# Design review of a nanobody against a DUF3892 protein

The starting design was a 121-residue nanobody modelled against a DUF3892 domain-containing protein from Clostridiaceae, where it sat across the target's strands and adjoining loops. Every binding verdict here came from a predicted interface, so structures and outcomes alike were computed, not measured.

Target sequence: MKSLKIEKLIKDGEKNIIGYELNTGSIIDNEQAVYMIKKGELSGVRIVCDEKGKEKIEGRDFNLENLPEVK

Starting design: QVQLVESGGGLVQAGGSLRLSCAASGFTTNNRLVHWYRQAPGKEREWVAAILMAFKGGHYADSVKGRFTISRDNAKNTVYLQMNSLKPEDTAVYYCNVIQFTPGGEDEEYWGQGTQVTVSA

Backbone model:
């Protein structure tokens, strides 16, 4: 069994996260990441909602924003 | 040998449309992030749009949202920027920027030569 983890962030030119690189080298976008978290397929992350009900991905025991960025 | 060639620039009247292309060669996978940037004379380079080649969703700067559409054709290794409702402030040299992801290695960044877009009043 392999635990899938987010290792790097992929951001657009305004620093919004648009995707992730996994420990396997695979690239996923935000929609796929949310789907995988809801299915329990990504370790160490959770979905939280802001006061407007918008879903965001957070690290359970770390600050996701501190991960290295692609380039 | 990686090469990026932008094309599709030109002169157009305000309200018109252009489609830019960024044709890539020398890449072996769709593991790429592609940006469009633009730079007008005397101004700093400005981010315009981005796409992950493996996915269809585009991402846009607020100034172009609703007017520009980024898309890709993976069979042709080409990214497009459809520019509608063009304004004089869209006048700039448009650059294609590619980040190639390399599992277990360094990501690589490439820039095209740029293509001029001029929008007359």
């Amino acid at each position: 069994m392999k635990s899938l983890k987010i290792e790097k962030l992929i951001k657009d030119g305004e620093k919004n996260i648009i995707g992730y690189e996994l420990n396997t080298g695979s690239i996923i976008d935000n929609e796929q990441a949310v789907y995988m978290i809801k299915k329990g397929e990504l370790s160490g992350v959770r979905i939280v909602c802001d006061e407007k009900g918008k879903e965001k991905i957070e690290g359970r025991d770390f600050n996701l924003e501190n991960l290295p960025e692609v380039k | 040998q990686v090469q990026l060639v932008e094309s599709g620039g030109g002169l157009v009247q305000a309200g018109g449309s252009l489609r830019l292309s960024c044709a890539a060669s020398g890449f072996t996978t769709n593991n790429r992030l592609v940006h469009w940037y633009r730079q007008a004379p005397g101004k700093e380079r400005e981010w315009v749009a981005a796409i992950l080649m493996a996915f269809k969703g585009g991402h846009y700067a607020d100034s172009v949202k609703g007017r520009f559409t980024i898309s890709r054709d993976n069979a042709k290794n080409t990214v497009y920027l459809q520019m509608n409702s063009l304004k004089p402030e869209d006048t700039a040299v448009y650059y294609c920027n590619v980040i190639q992801f390399t599992p277990g290695g360094e990501d690589e960044e490439y820039w095209g030569q740029g293509t001029q877009v001029t929008v007359s009043a």

Numbering runs sequentially along each chain and follows no antibody scheme. The binder's Leu33 (CDR1), Leu52 and Phe55 (CDR2), and Phe101 (CDR3) covered a hydrophobic patch formed by target Ile10 and Ile27. Binder His59 lay against target Ile18, and framework Trp47 against the target loop from Asp12 to Glu14. Binder Asp107 formed a salt bridge with target Lys8, close to the like charge of target Glu21.

Candidate 1. When Leu33Met + Ile99Leu + Asp107Met went into the binder, predicted affinity fell sharply. The original residues had met target Ile10, Lys71 and Lys8, respectively, but the candidate could not be placed reliably. Methionine cannot form a salt bridge, and the other substitutions may have spoiled the fit despite staying hydrophobic. The starting design remained the current lead.

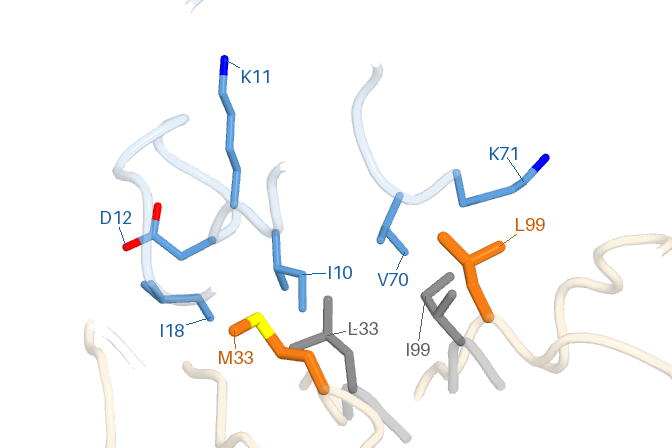
Leu33Met + Ile99Leu laid onto the earlier pose near target Ile10, Val70 and Lys71, with old side chains gray, new ones orange and target residues blue. Only one of the repeated predictions is pictured each time, with dashes for its possible hydrogen bonds; only those that persist from model to model count as bonds in the text.

Candidate 2. The mutant Thr29Asn + Arg32Leu + Gly105Ala was classed as roughly neutral for predicted affinity. None of these positions had held a consistent target contact, and afterwards only Leu32 grazed target Ile27. Their peripheral location probably explained the tolerance, although a few contacts shifted elsewhere. The substitutions were not kept.

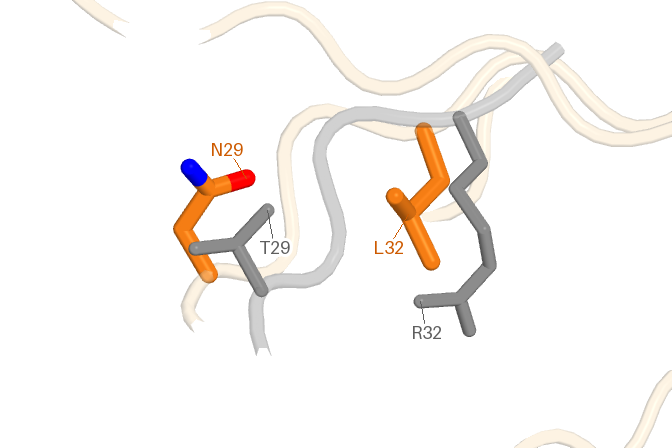
Arg32Leu + Thr29Asn, with no target residue near enough to draw.

Candidate 3. Leu33Met + Phe55Tyr + Asp107Trp pushed predicted binding far downward and was discarded. Binder Phe55 had rested on target Ile27, Ile28 and Asp29, and no dependable model showed where tyrosine went. As in candidate 1, the leucine on target Ile10 and the charge paired with target Lys8 were both replaced, so the added hydroxyl could not be singled out.

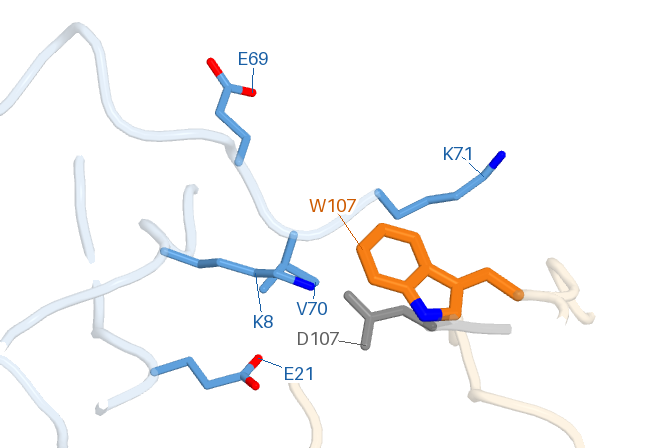
Asp107Trp laid onto the earlier pose near target Lys8, Glu21 and Lys71.

Candidate 4. For Leu52Ile + Phe55Tyr + His59Met, the computed verdict was strongly destabilizing for binding. Binder residue 52 kept target Ile27 but exchanged Ile10 for Asp29, while residue 55 left target Ile27 and reached Gln32. Met59 still met target Ile18. Poorer coverage of the hydrophobic patch may have outweighed new hydrogen bonds from binder Asn31 to the target backbone. The current lead stood.

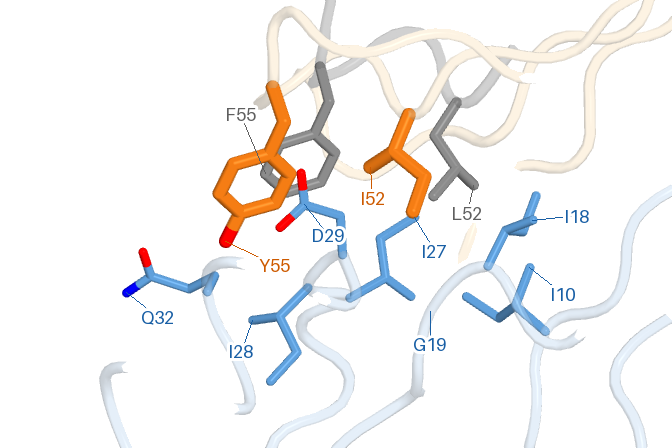
Leu52Ile + Phe55Tyr beside target Ile10, Ile27, Asp29 and Gln32.

Candidate 5. With Leu33Tyr + Ala50Phe + Phe101Val in the binder, expected affinity dropped steeply. Ala50 had only brushed target Asp12 and Ile18, while Phe101 had spanned target Ile10, Ile27 and Val70. No trustworthy complex emerged, but rings at 33 and 50 may have crowded the interface, and valine may have been too short at 101. Nothing was carried forward.

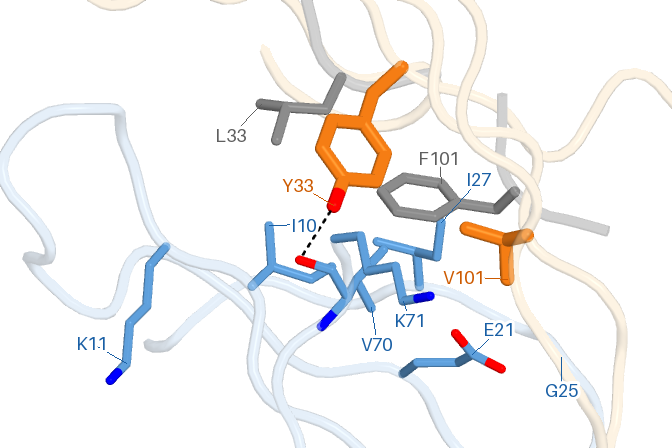
Phe101Val + Leu33Tyr near target Ile10, Ile27 and Val70.

Candidate 6. Leu33Val + His59Val + Glu109Trp was classified as strongly affinity-reducing in the prediction and was set aside. The valines shortened side chains that had reached target Ile10 and Ile18, whereas Glu109 had lacked a regular partner. Lost reach was a plausible cause, though the candidate's placement was too uncertain to confirm it.

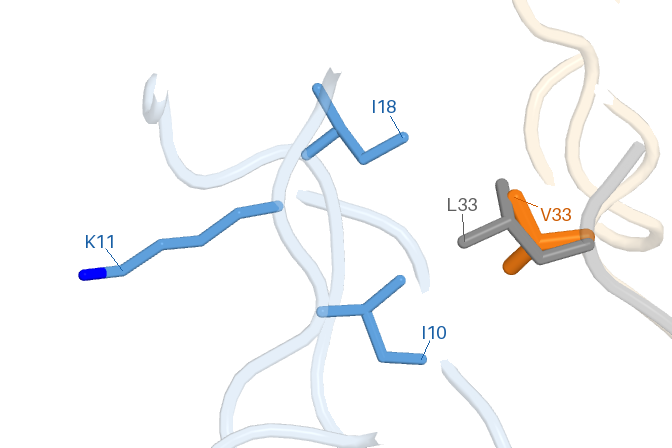
Leu33Val laid onto the earlier pose beside target Ile10, Lys11 and Ile18.

Candidate 7. Lys56Pro + Gly57Ser + Phe101Leu moved predicted binding upward. Binder positions 56 and 57 made no lasting target contact before or after, and Leu101 kept target Ile27 and Val70 while giving up Ile10. These contacts did not explain the gain, although proline might have stiffened CDR2 in a useful shape. This candidate became the current lead.

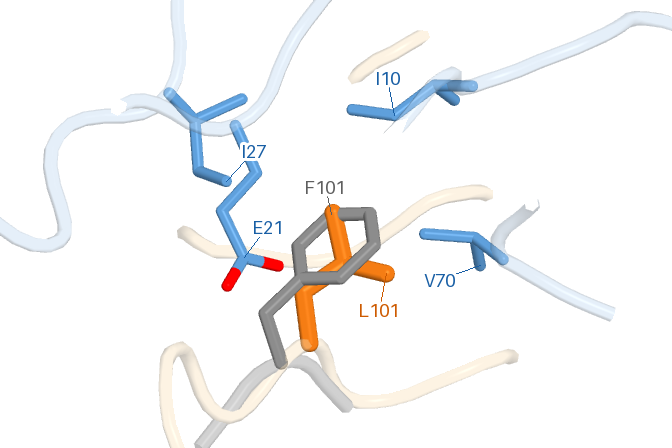
Phe101Leu among target Ile10, Glu21, Ile27 and Val70.

Candidate 8. The variant Gly58Ala + Leu101Phe + Pro103Ala was judged destabilizing for modelled binding. Phe101 regained target Ile10, but Ala103 only skimmed target Thr24 and Gly25, where proline had pressed against Glu21 and Gly25. Position 58 still had no firm contact. Elsewhere, binder His35 lost target Asp12 and binder Leu52 lost target Ile18, so the losses may have outweighed the gains. Candidate 7 remained the current lead.

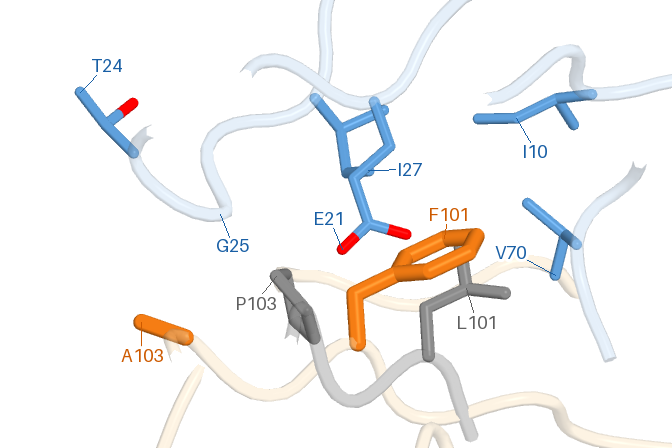
Leu101Phe + Pro103Ala near target Ile10, Glu21, Thr24 and Gly25.

Candidate 9. Putting Leu33Glu + Phe55His + Asp107Gln into the binder lowered predicted affinity greatly and left no credible bound arrangement. The substitutions put a charge where leucine had met target Ile10, a smaller polar ring where phenylalanine had met target Ile27, and a neutral amide in place of the partner of target Lys8. Any of these could have hurt, and none was retained.

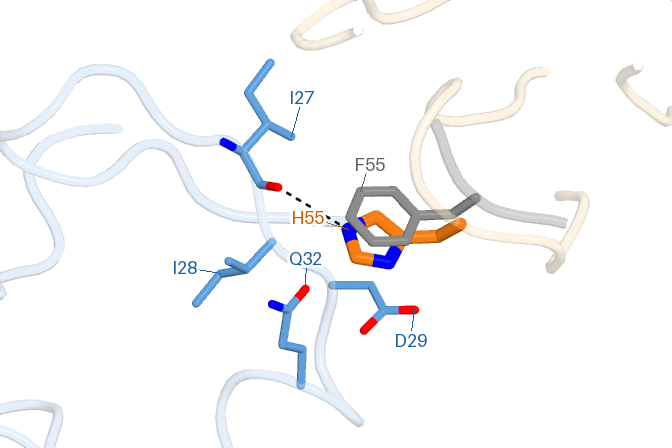
Phe55His beside target Ile27, Ile28, Asp29 and Gln32.

Candidate 10. The prediction classed Ala50Glu + Ile99His + Pro103Gln as severely affinity-reducing. Ala50 had sat near target Asp12, which would probably repel a glutamate. Ile99 had lightly touched target Val70 and Lys71, and Pro103 had rested on target Glu21 and Gly25. The new contacts could not be established, and the current lead was unchanged.

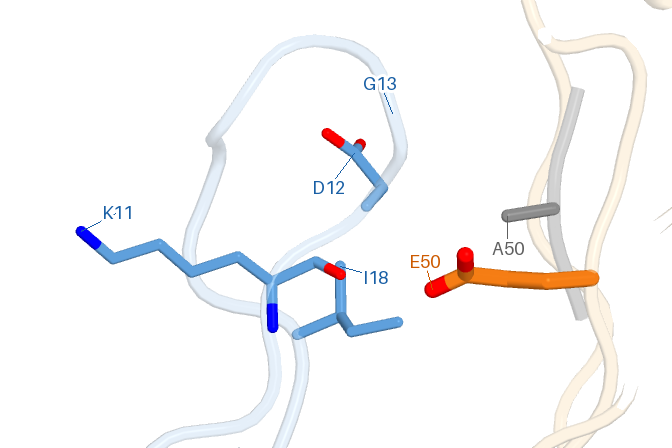
Ala50Glu near target Lys11, Asp12, Gly13 and Ile18.

Candidate 11. Ala50Gly + Phe55Gly + Asp107Asn drove computed binding steeply downward. Gly50 lost alanine's light contacts, and Gly55 merely grazed target Asp29 and Gln32, where the ring had covered Ile27 through Asp29. Asn107 exchanged the salt bridge to target Lys8 for packing and a backbone hydrogen bond with target Lys71. That apparently could not make up for the missing ring and charge, and the candidate was dropped.

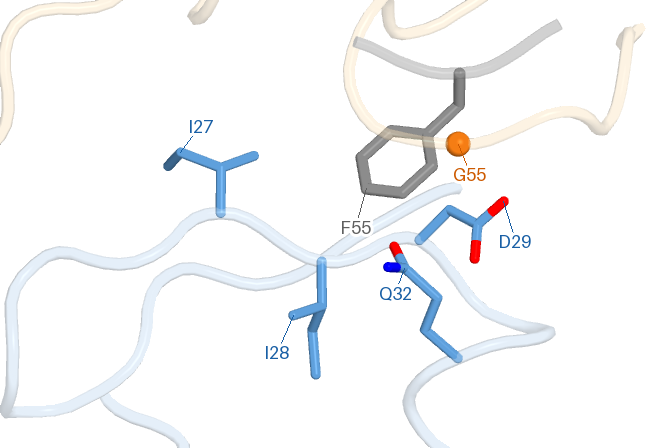
Phe55Gly beside target Ile27, Ile28, Asp29 and Gln32.

Candidate 12. For His35Arg + Leu101Phe + Pro103Ala, the predicted verdict was stabilizing for binding. His35 had leaned on target Asp12, whereas the longer Arg35 hydrogen-bonded to the backbone of target Lys71. Phe101 added target Ile10 and Glu21 to leucine's contacts, Ala103 touched the target only lightly, and binder Asn31 gained hydrogen bonds to the backbone of target Gly25 and Ile27. Candidate 8 had shared the CDR3 substitutions, which suggested that arginine helped, but it had also carried Gly58Ala, so the comparison was not clean. This candidate became the current lead.

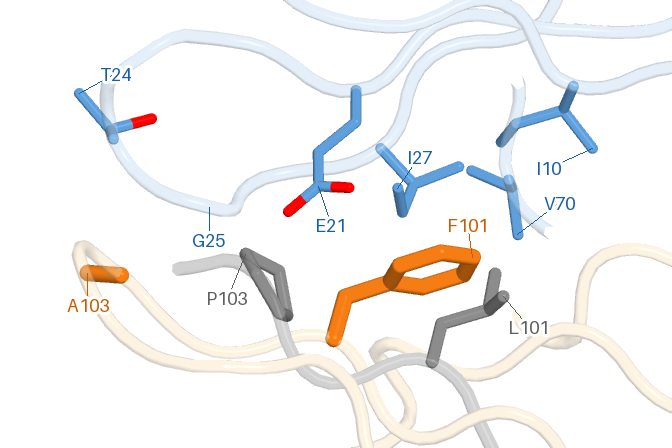
Leu101Phe + Pro103Ala among target Ile10, Glu21, Gly25, Ile27 and Val70.

Candidate 13. When Asn31Thr + Leu33Trp + Leu52Tyr was introduced, modelled affinity fell a long way. Both leucines had contacted target Ile10, where large aromatics may not have fitted, and threonine may have been too short for asparagine's hydrogen bonds to the target backbone. No reliable structure was available to check either idea, and candidate 12 stayed the current lead.

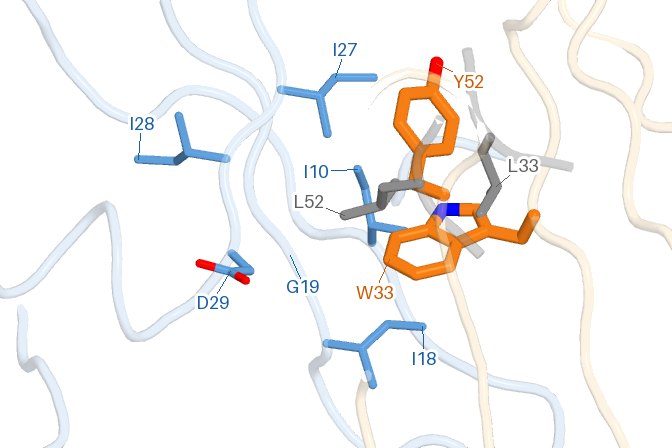
Leu52Tyr + Leu33Trp near target Ile10, Ile18, Ile27 and Asp29.

Candidate 14. The mutant Ala54Gly + Ser57Gly + Gly58Ala was classed as affinity-enhancing in the prediction. None of these CDR2 positions engaged the target consistently before or after, so contacts offered no explanation. Glycine permits backbone angles that other residues disfavor, and its redistribution may have eased the turn around binder Phe55. The substitutions were carried forward together in the current lead.

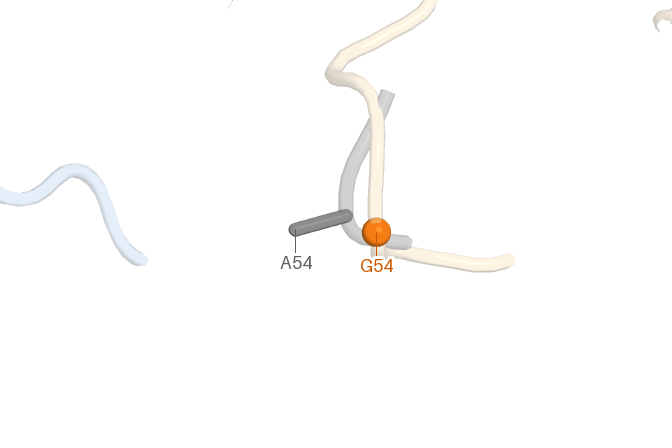
Ala54Gly, with no target residue close enough to appear.

Candidate 15. Asn31Gly + Leu52Asp + Asp107Leu sent expected binding far downward, with no convincing placement on the target. It removed the amide that had bonded to target Gly25 and Ile27, replaced a leucine on the hydrophobic patch with a charged residue, and took away the partner of target Lys8. Each was a plausible cost, and none was kept.

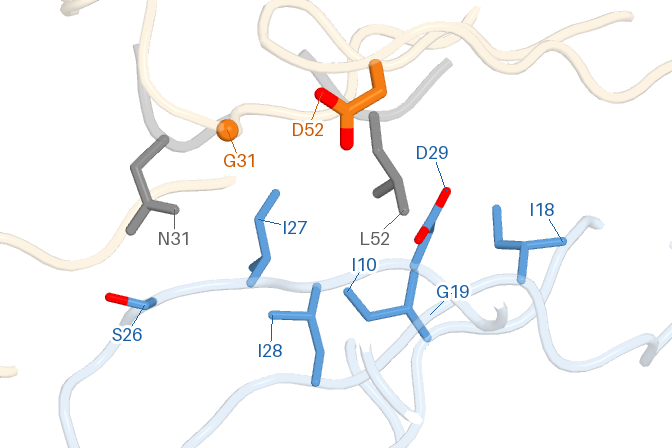
Leu52Asp + Asn31Gly laid onto the earlier pose near target Ile10, Ile27 and Asp29.

Candidate 16. The computed verdict on Pro56Arg + Phe101Tyr + Ala103Phe was destabilizing for binding. Arg56 lost proline's faint contact with target Asp29, Tyr101 kept phenylalanine's partners, and Phe103 settled against target Gly25 and Ser26. Elsewhere, binder Leu52 came off target Ile27 and binder Ile99 off target Val70, suggesting that added bulk or the loss of proline had disturbed the fit. The candidate was not adopted.

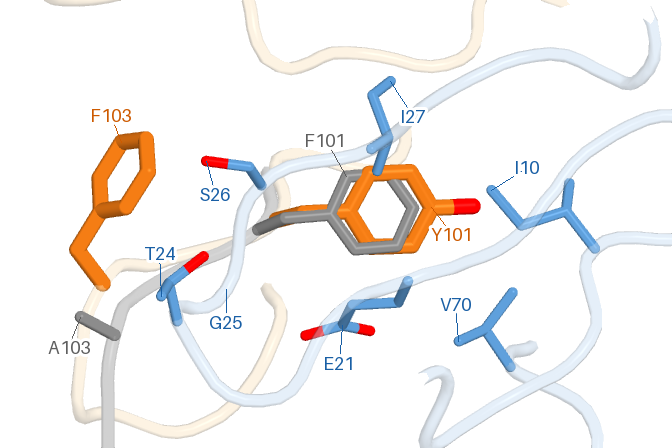
Phe101Tyr + Ala103Phe near target Ile10, Gly25, Ser26, Ile27 and Val70.

The best design overall was candidate 14, which differed from the start by His35Arg + Ala54Gly + Lys56Pro + Gly58Ala + Pro103Ala. Its predicted binding was far better than the starting design's, and its interface was modelled with confidence.

Final design: QVQLVESGGGLVQAGGSLRLSCAASGFTTNNRLVRWYRQAPGKEREWVAAILMGFPGAHYADSVKGRFTISRDNAKNTVYLQMNSLKPEDTAVYYCNVIQFTAGGEDEEYWGQGTQVTVSA

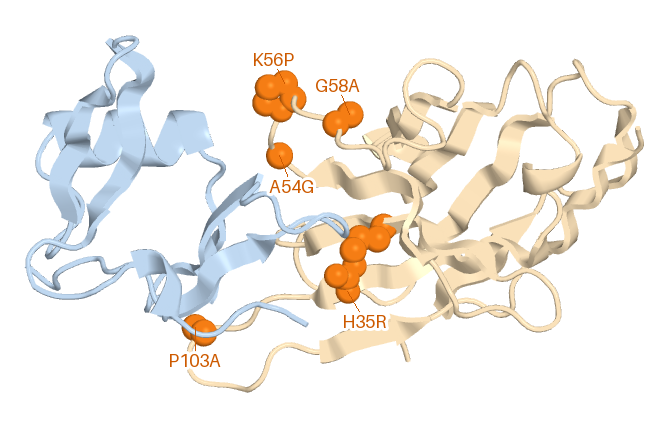
The whole final complex, with the target pale blue, the binder pale orange and side chains that differ from the start as orange spheres.

The predictions favored close hydrophobic coverage of target Ile10 and Ile27, supplied by leucines at binder positions 33 and 52 and phenylalanines at 55 and 101, with leucine also workable at 101. Binder Trp47, His59 and Ile99 packed around that patch. The favored polar contacts were an amide at 31 for the target backbone, an acid at 107 for target Lys8, and Arg35 and Glu109 for target Lys71, through a backbone hydrogen bond and a salt bridge, respectively. Predicted gains came with remodelling of the CDR2 turn around an intact Phe55, and with the set containing Arg35.

Substitutions always came in groups, so individual preferences remained inferences. Still, every candidate that replaced binder Leu33, Ala50, Leu52, Phe55 or Asp107 was predicted to bind far worse, even when the replacement was conservative. The predictions favored keeping those residues, and avoiding charge or extra bulk on the hydrophobic patch, an acid facing target Asp12, and loss of the salt bridge to target Lys8.